# Fitting a helical minibinder to an archaeal transglutaminase-like protein

How can a small protein cover exposed aromatic side chains while also satisfying the charged groups around them? That is the problem posed by this site on an archaeal transglutaminase-like domain-containing protein, where greasy patches lie beside loops rich in acids and bases.

Target sequence: MKDAFSPANLGVMSKLTTPIKVQELIGSLSFNQGKRLSPVQVLEQRRADCLEAAVFAHAVFQFHGIDSFLIDLRAVHDEDHILCAYKSGSHLGAVAQSKFLHLRFRSPVYKTGRDLVMSYFEHYFNFFGELSLREFSVPIRLKKGGPWLSDPKETIKLEQYLDTVRHFKVDLPEKPLPKVSKERFWREILILPEGTRVGKEYRKEVRSREH

Starting binder, 94 residues: MKLKEFLKENPDKALEAVWDLMQLIDDNKNSSNFKEELRKFFEEKGYPKEILEFQMYIVDNALENLKKSRDKEDDEKLIKVLEEAKEVLKEFLK

Here is the predicted structure of the unmutated complex.
Amino acid sequence: MKDAFSPANLGVMSKLTTPIKVQELIGSLSFNQGKRLSPVQVLEQRRADCLEAAVFAHAVFQFHGIDSFLIDLRAVHDEDHILCAYKSGSHLGAVAQSKFLHLRFRSPVYKTGRDLVMSYFEHYFNFFGELSLREFSVPIRLKKGGPWLSDPKETIKLEQYLDTVRHFKVDLPEKPLPKVSKERFWREILILPEGTRVGKEYRKEVRSREH
Amino acid sequence: MKLKEFLKENPDKALEAVWDLMQLIDDNKNSSNFKEELRKFFEEKGYPKEILEFQMYIVDNALENLKKSRDKEDDEKLIKVLEEAKEVLKEFLK
């Protein structure tokens, strides 16, 4: 851990003492659309996608001795997602980066990984209004102090591993589920989110024109 | 009128317009005449430029979302349909 991060970066990580502080940091990052980043690079470049943010969060939790693991979420006709789950006593919460606020933080009130994952189900729908979450992985733990902290090739290998790691199915009824209501569609997917990077940039543009 | 102000003053119209477009795309994604059906849809609706711009924004986000899907090959047909919808939207934004 200490060998991978600079003294300045260790200073930042030392202040991320709680899951909500980790969520606030990863939620503030610019969205990465380029080459894969390691946790060191995420912190140095202040950019991440959902995978890179979850892996960075896992590194921060390991730094603080907080038990954590990754969960890969698979969807149909929709973007996959990845959580960094954390333990608080006998319960699980999660941090995550997403364009959609409702797919981010979870307070540690879930007794099982399945309970935690299912808390996302009603919020996990695509731009057609179709509830899309289908599978979730076994817990994925990265070796403490491993090369994944600094080597972005390890992020690429992890991404490839997500294709093969064991997943459990979400237990769905045989009849197709109805699409989400127009109100939920608007509120959760279409409202230009003021709390996301895109929404923040849009609000800045509007404010500068109003003065 | 700026897009932000239009959306604030016309939220129900913006919602309906985006919802109707996305459902039309979904319902007709397997049609051999998809682009022509979409052109007829836009001709009949006569959406103002602000609505078309918002619809383009949503189609762009749907495309980005699908391109990050694990099952890209299964979604290639849907990606193509959304790219075609984007082409038609550009025609009406001219």

The binder's second helix lies along target F128, K179, K182, F185 and W186, and its fourth meets target F127, L190 and L192. The following loop and fifth helix face the target loop around H77 to D80. All substitutions are in the binder, and each mutant is compared with the running best, initially the starting design. The structures and binding effects are computed estimates that only experiments could confirm.

## 1. L15I and R70Q

Problem: What happens when a helix 2 leucine becomes isoleucine and a loop arginine becomes glutamine?

Solution: The pair is predicted to destabilize the complex and is dropped. I15 keeps leucine's contact with target W186 but loses K182. R70 formed salt bridges with target D72, D80 and D163, whereas neutral Q70 only grazes D163. Lost charge pairing is a plausible cause, although this mutant cannot separate the substitutions.

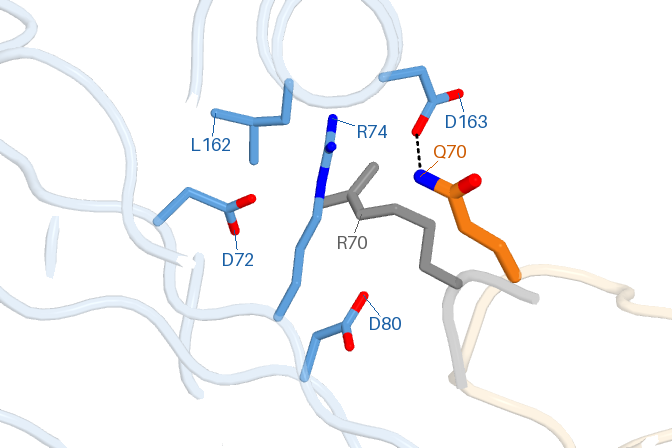
R70Q near target D72, D80 and D163, with the old side chain gray, the new one orange and target residues blue. The close-ups each come from a single predicted structure, whose polar contacts are dashed; a bond that most other predictions lack is treated as absent in the text.

## 2. F54W

Problem: Does a larger aromatic ring in helix 4 change binding?

Solution: Predicted binding is about the same, so F54 stays. Phenylalanine rests against target W186 and L190, and tryptophan extends that reach to L192, P193 and V198. Meanwhile, binder E16 stops packing against target K182. Touching more surface does not automatically improve a design.

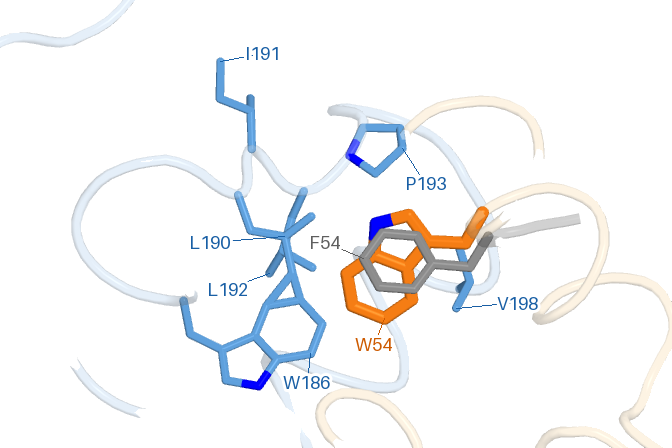
F54W among target W186, L190, L192, P193 and V198.

## 3. D26P and L82Y

Problem: How does the binder respond to proline in helix 2 together with tyrosine in helix 5?

Solution: Predicted binding is far weaker, and neither is kept. Both positions still touch target F128, but binder M22 and I25 lose it, and D26's salt bridge to target K179 disappears. Proline lacks the backbone hydrogen that helices rely on, and tyrosine is bulkier than leucine, so either could disturb the fit around F128.

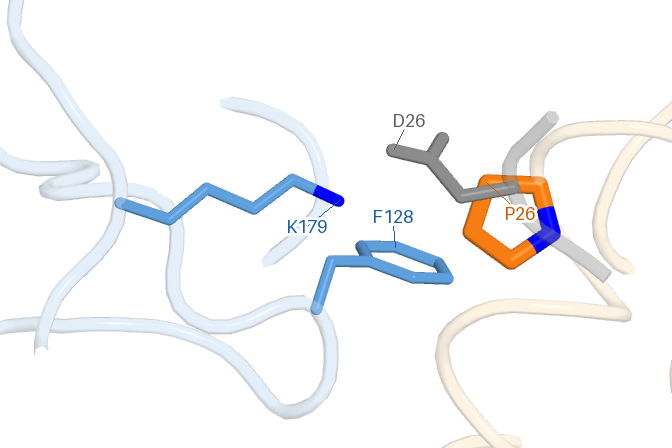
D26P beside target F128 and K179.

## 4. L15G and S69A

Problem: What follows from removing a helix 2 side chain and a loop hydroxyl together?

Solution: This mutant is predicted to stabilize the complex and becomes the running best. L15 lay against target K182 and W186, while G15 hardly reaches W186. A69 replaces serine's hydrogen bond to the target D78 backbone with packing against that residue.

The binder also repositions: its P11 meets target W186 and its D71 meets target V76, while its E16 loses the salt bridge to K182. Smaller side chains may permit a better overall seating, but neither substitution can be credited alone.

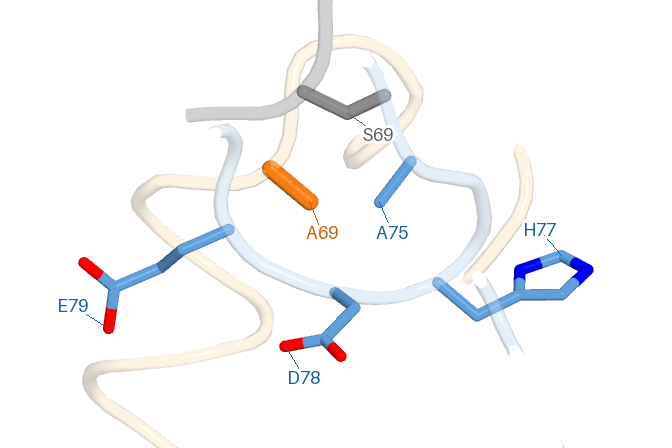
S69A beside target H77, D78 and E79.

## 5. R70A

Problem: What does cutting the loop arginine back to a methyl group do?

Solution: Predicted binding is weaker, so R70 stays. Arginine lies against target R74 and bridges to D80 and D163, whereas alanine makes no lasting contact. The binder shifts, and its N65 loses target D78 and F127. New salt bridges from binder E16 and D20 to target K182 apparently cannot compensate. This isolated substitution suggests that R70 anchors the loop, despite the like charge of R74.

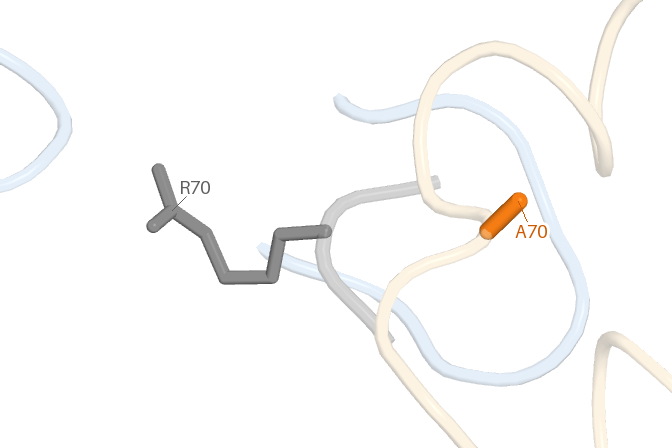
R70A, with the old binder laid onto the new pose and no target residue close enough to draw.

## 6. L52G

Problem: Does it matter if a helix 4 leucine becomes flexible glycine?

Solution: The predicted stability of the complex is essentially unchanged, and L52 is retained. Neither residue maintains contact with the target, which probably explains the indifference. Glycine generally favors helices less than leucine, but no cost shows here.

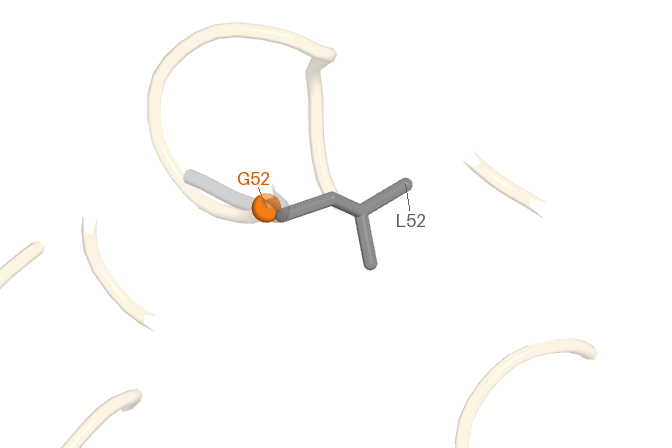
L52G, with no target residue close enough to draw.

## 7. K68R

Problem: Are lysine and arginine interchangeable at the end of helix 4?

Solution: The swap is predicted to destabilize the complex and is discarded. K68 rests against target E79; R68 gives that up and sits near the positive target K99. Binder N65 and A69 also stop packing against target D78. The charge is conserved, but arginine seems to carry it to a less welcoming place.

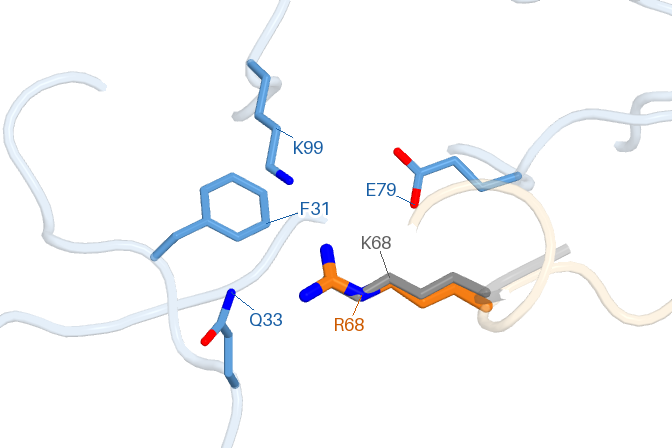
K68R near target Q33, E79 and K99.

## 8. V18A

Problem: What is the effect of trimming a helix 2 valine to alanine?

Solution: Predicted binding holds steady, and V18 remains. Valine sits against target F185, which alanine only brushes, while binder D20 gains a salt bridge to target K182. Either the valine contact contributes little or the new pairing offsets its loss.

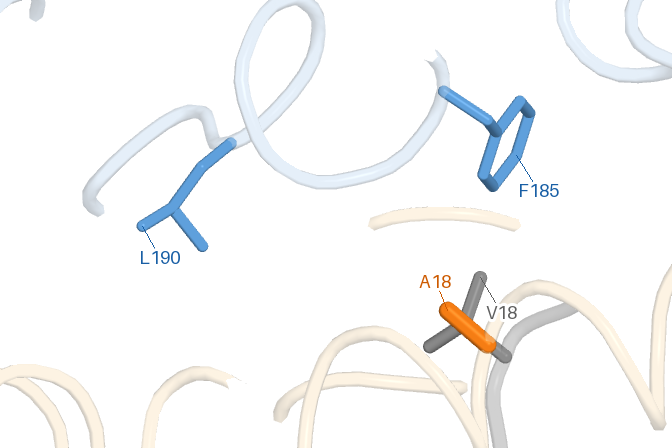
V18A beside target F185 and L190.

## 9. A62L

Problem: How does the complex respond when a helix 4 alanine grows into leucine?

Solution: A large destabilization is predicted, so A62 stays. Alanine fits against target F127, and leucine reaches F128 as well. However, the binder moves, breaking the salt bridge from its E64 to target K99 and the hydrogen bond from its N65 to target D78. The likely lesson is that this spot has room only for a small side chain.

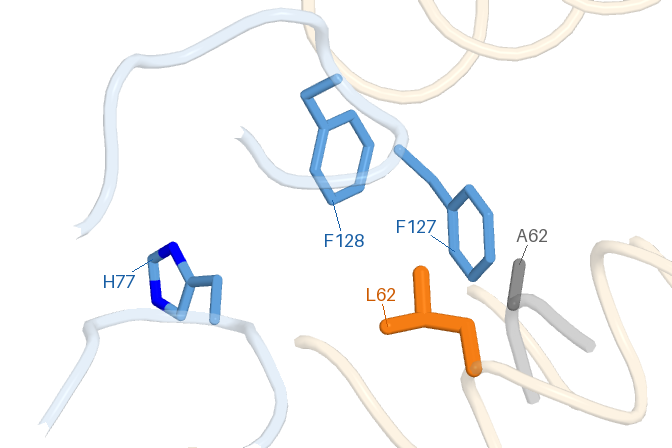
A62L beside target H77, F127 and F128.

## 10. K68I and R70T

Problem: What if two nearby positive residues both become neutral and branched?

Solution: Predicted binding is much weaker, and the mutant is set aside. I68 still touches target E79, as lysine did, but T70 loses arginine's hold on R74, D80 and D163. The binder shifts, and its A69 and D71 come away from target D78 and V76. This agrees with R70A, although K68I may share responsibility.

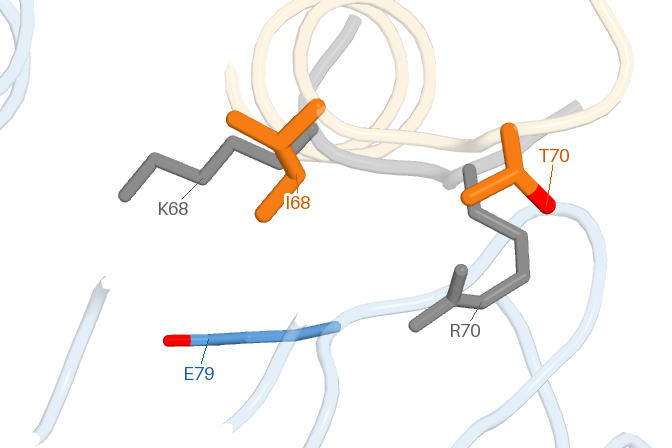
R70T and K68I with target E79, the old binder laid onto the new pose.

## 11. K90L

Problem: What comes of exchanging lysine for leucine late in helix 5?

Solution: The substitution is predicted to weaken binding and is not kept. Neither side chain holds a target contact, so local contacts do not explain the result. The binder does settle differently, with its P11 leaving target W186 and its D71 leaving target V76 and H77. Any effect is presumably indirect.

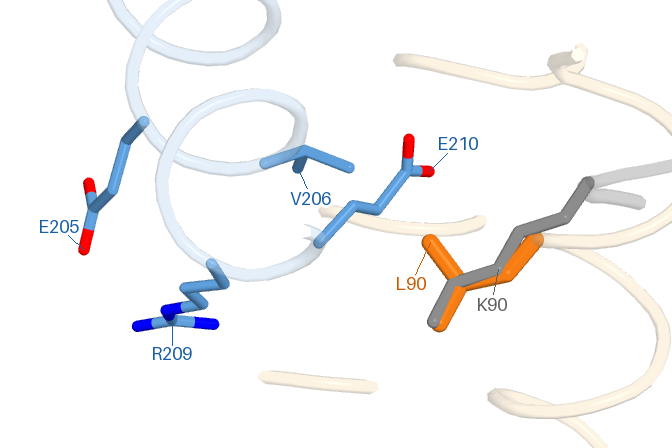
K90L near target E205, V206, R209 and E210.

## 12. Y57F

Problem: What happens when a helix 4 tyrosine loses its hydroxyl?

Solution: Predicted binding becomes far weaker, so Y57 stays. In the running best, tyrosine only skims target L192 and Y202, while phenylalanine settles against L192. Elsewhere, binder A69 and D71 lose their packing with target D78 and V76. No hydrogen bond from the hydroxyl is evident, and these contacts do not explain so large a penalty.

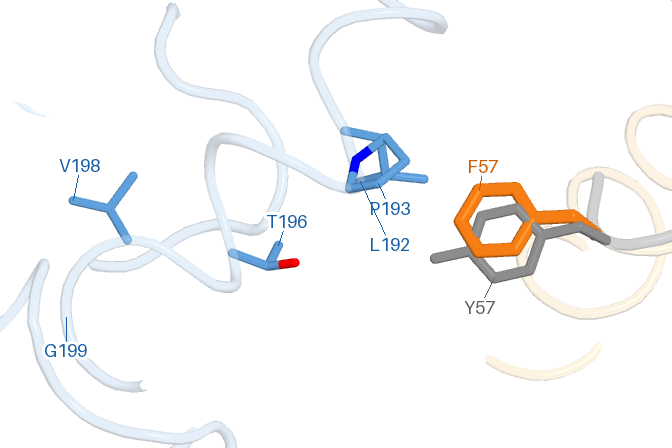
Y57F near target L192, P193, T196 and V198.

## 13. E53D and N61L

Problem: How does helix 4 fare with a shorter acid and a leucine in place of asparagine?

Solution: Together they are predicted to destabilize the complex, and both are dropped. Position 53 stays clear of the target either way. N61 hydrogen-bonds to target K99 and touches F127; L61 keeps F127 and adds V198 but cannot make that bond. The lost polar partner may matter, though aspartate's poorer helix preference could also contribute.

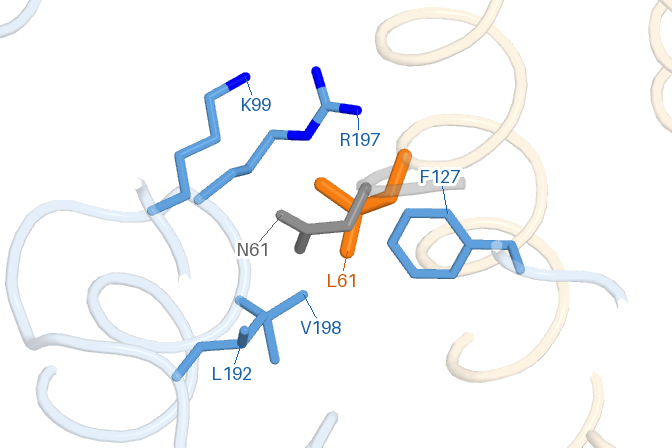
N61L near target K99, F127 and V198.

## 14. N65H

Problem: What does a histidine ring do in place of this helix 4 asparagine?

Solution: Predicted binding is weaker, and N65 is retained. Asparagine hydrogen-bonds to target D78 and E79 and touches F127. Histidine keeps E79 and F127 and reaches F100, but loses D78, as does binder A69. The larger ring may fit poorly against this target loop.

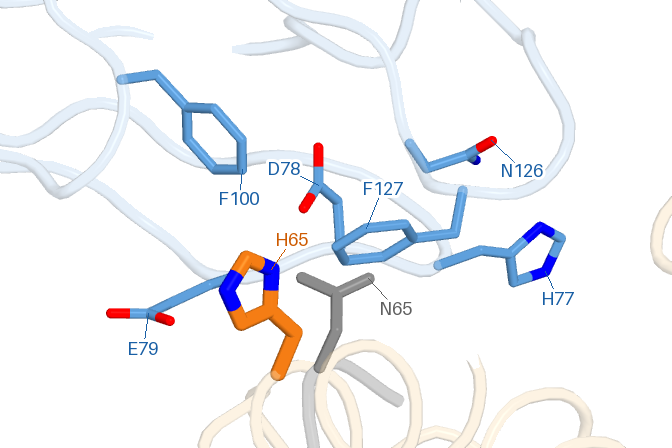
N65H among target D78, E79, F100 and F127.

## 15. L78R

Problem: What is the result of replacing a helix 5 leucine with a long, positive side chain?

Solution: Predicted binding is stronger, and this mutant becomes the running best. L78 lay against target F128. R78 preserves that contact and adds a salt bridge to target E130. Arginine appears to suit this boundary because its hydrocarbon stem can cover a ring while its tip pairs with an acid.

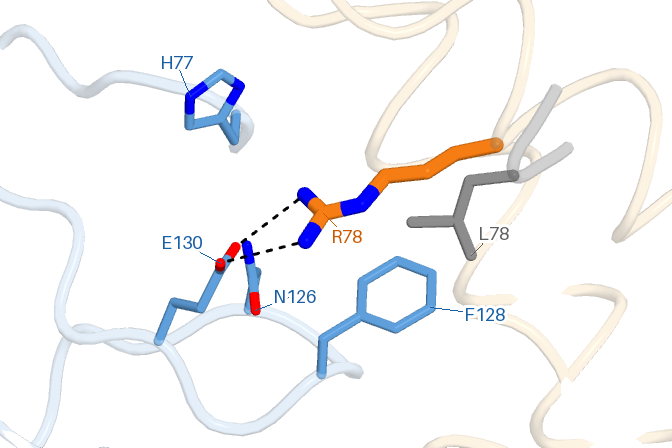
L78R beside target H77, F128 and E130.

## 16. V18A and D26L

Problem: What happens when the helix 2 alanine substitution is paired with leucine in place of aspartate?

Solution: The predicted complex is about as stable as before, so neither is adopted. A18 again only brushes target F185. L26 keeps target F128, losing both aspartate's salt bridge to K179 and its unfavorable closeness to E130, effects that may cancel. This suggests that the lost salt bridge alone does not account for the D26P and L82Y result.

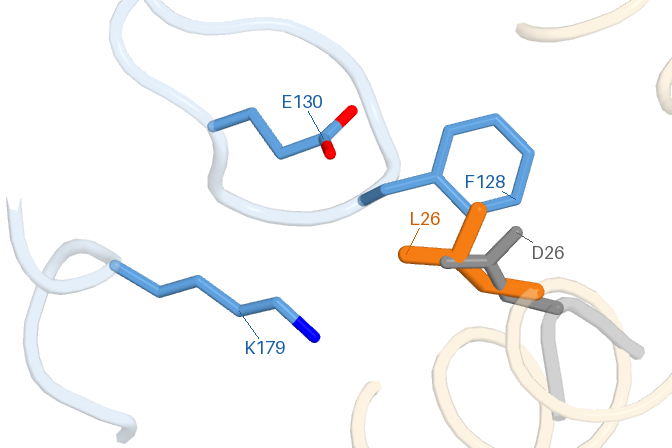
D26L beside target F128, E130 and K179.

## 17. N65A

Problem: What if the helix 4 asparagine shrinks to alanine?

Solution: Predicted binding shows no real change, and N65 stays. Alanine gives up the hydrogen bond and packing with target D78, but keeps F127 and touches E79. That bond therefore looks dispensable, which points to size or shape as the likelier difficulty with histidine.

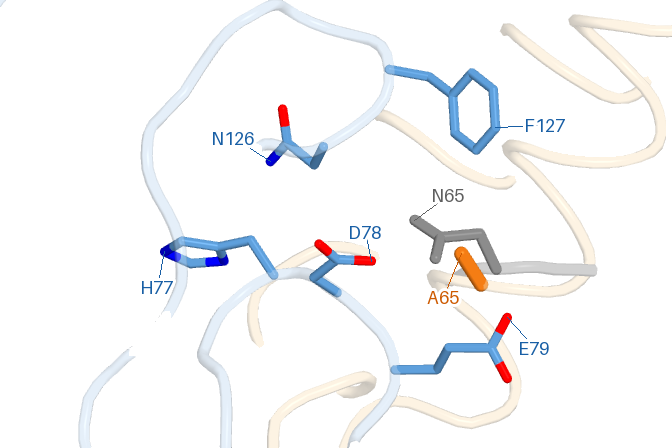
N65A beside target D78, E79 and F127.

## What this target wants from a binder

The best design carries L15G, S69A and L78R. It is predicted to bind more strongly than the start, with a confidently modelled interface.

Final binder: MKLKEFLKENPDKAGEAVWDLMQLIDDNKNSSNFKEELRKFFEEKGYPKEILEFQMYIVDNALENLKKARDKEDDEKRIKVLEEAKEVLKEFLK

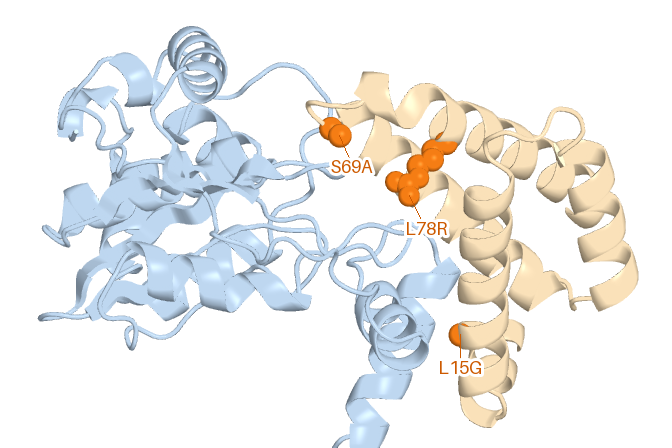
The whole final complex, with the target pale blue, the binder pale orange and side chains that differ from the start as orange spheres.

The predictions favor close cover of target F127 and F128, supplied by binder M22, I58, A62, L66 and L82, with P11, A14 and W19 along the target helix bearing F185 and W186. At the edges, they favor binder R70 reaching target D80 and D163, and binder R78 spanning target F128 and E130.

They also favor small residues in the binder: alanine at 62, asparagine or alanine at 65, and glycine at 15 together with alanine at 69. Binder Y57, K68 and K90 are best retained, although the reasons for Y57 and K90 are unclear. Binder positions 18, 26, 52 and 54 tolerate some change without predicted gain.

The predictions argue against removing R70, adding bulk at 62 or 65, and placing arginine at 68, near target K99. The pairs D26P with L82Y and E53D with N61L are also disfavored. Extra hydrophobic contact alone is no reliable guide here, and the clearest single gain comes from keeping an existing contact while adding a complementary charge.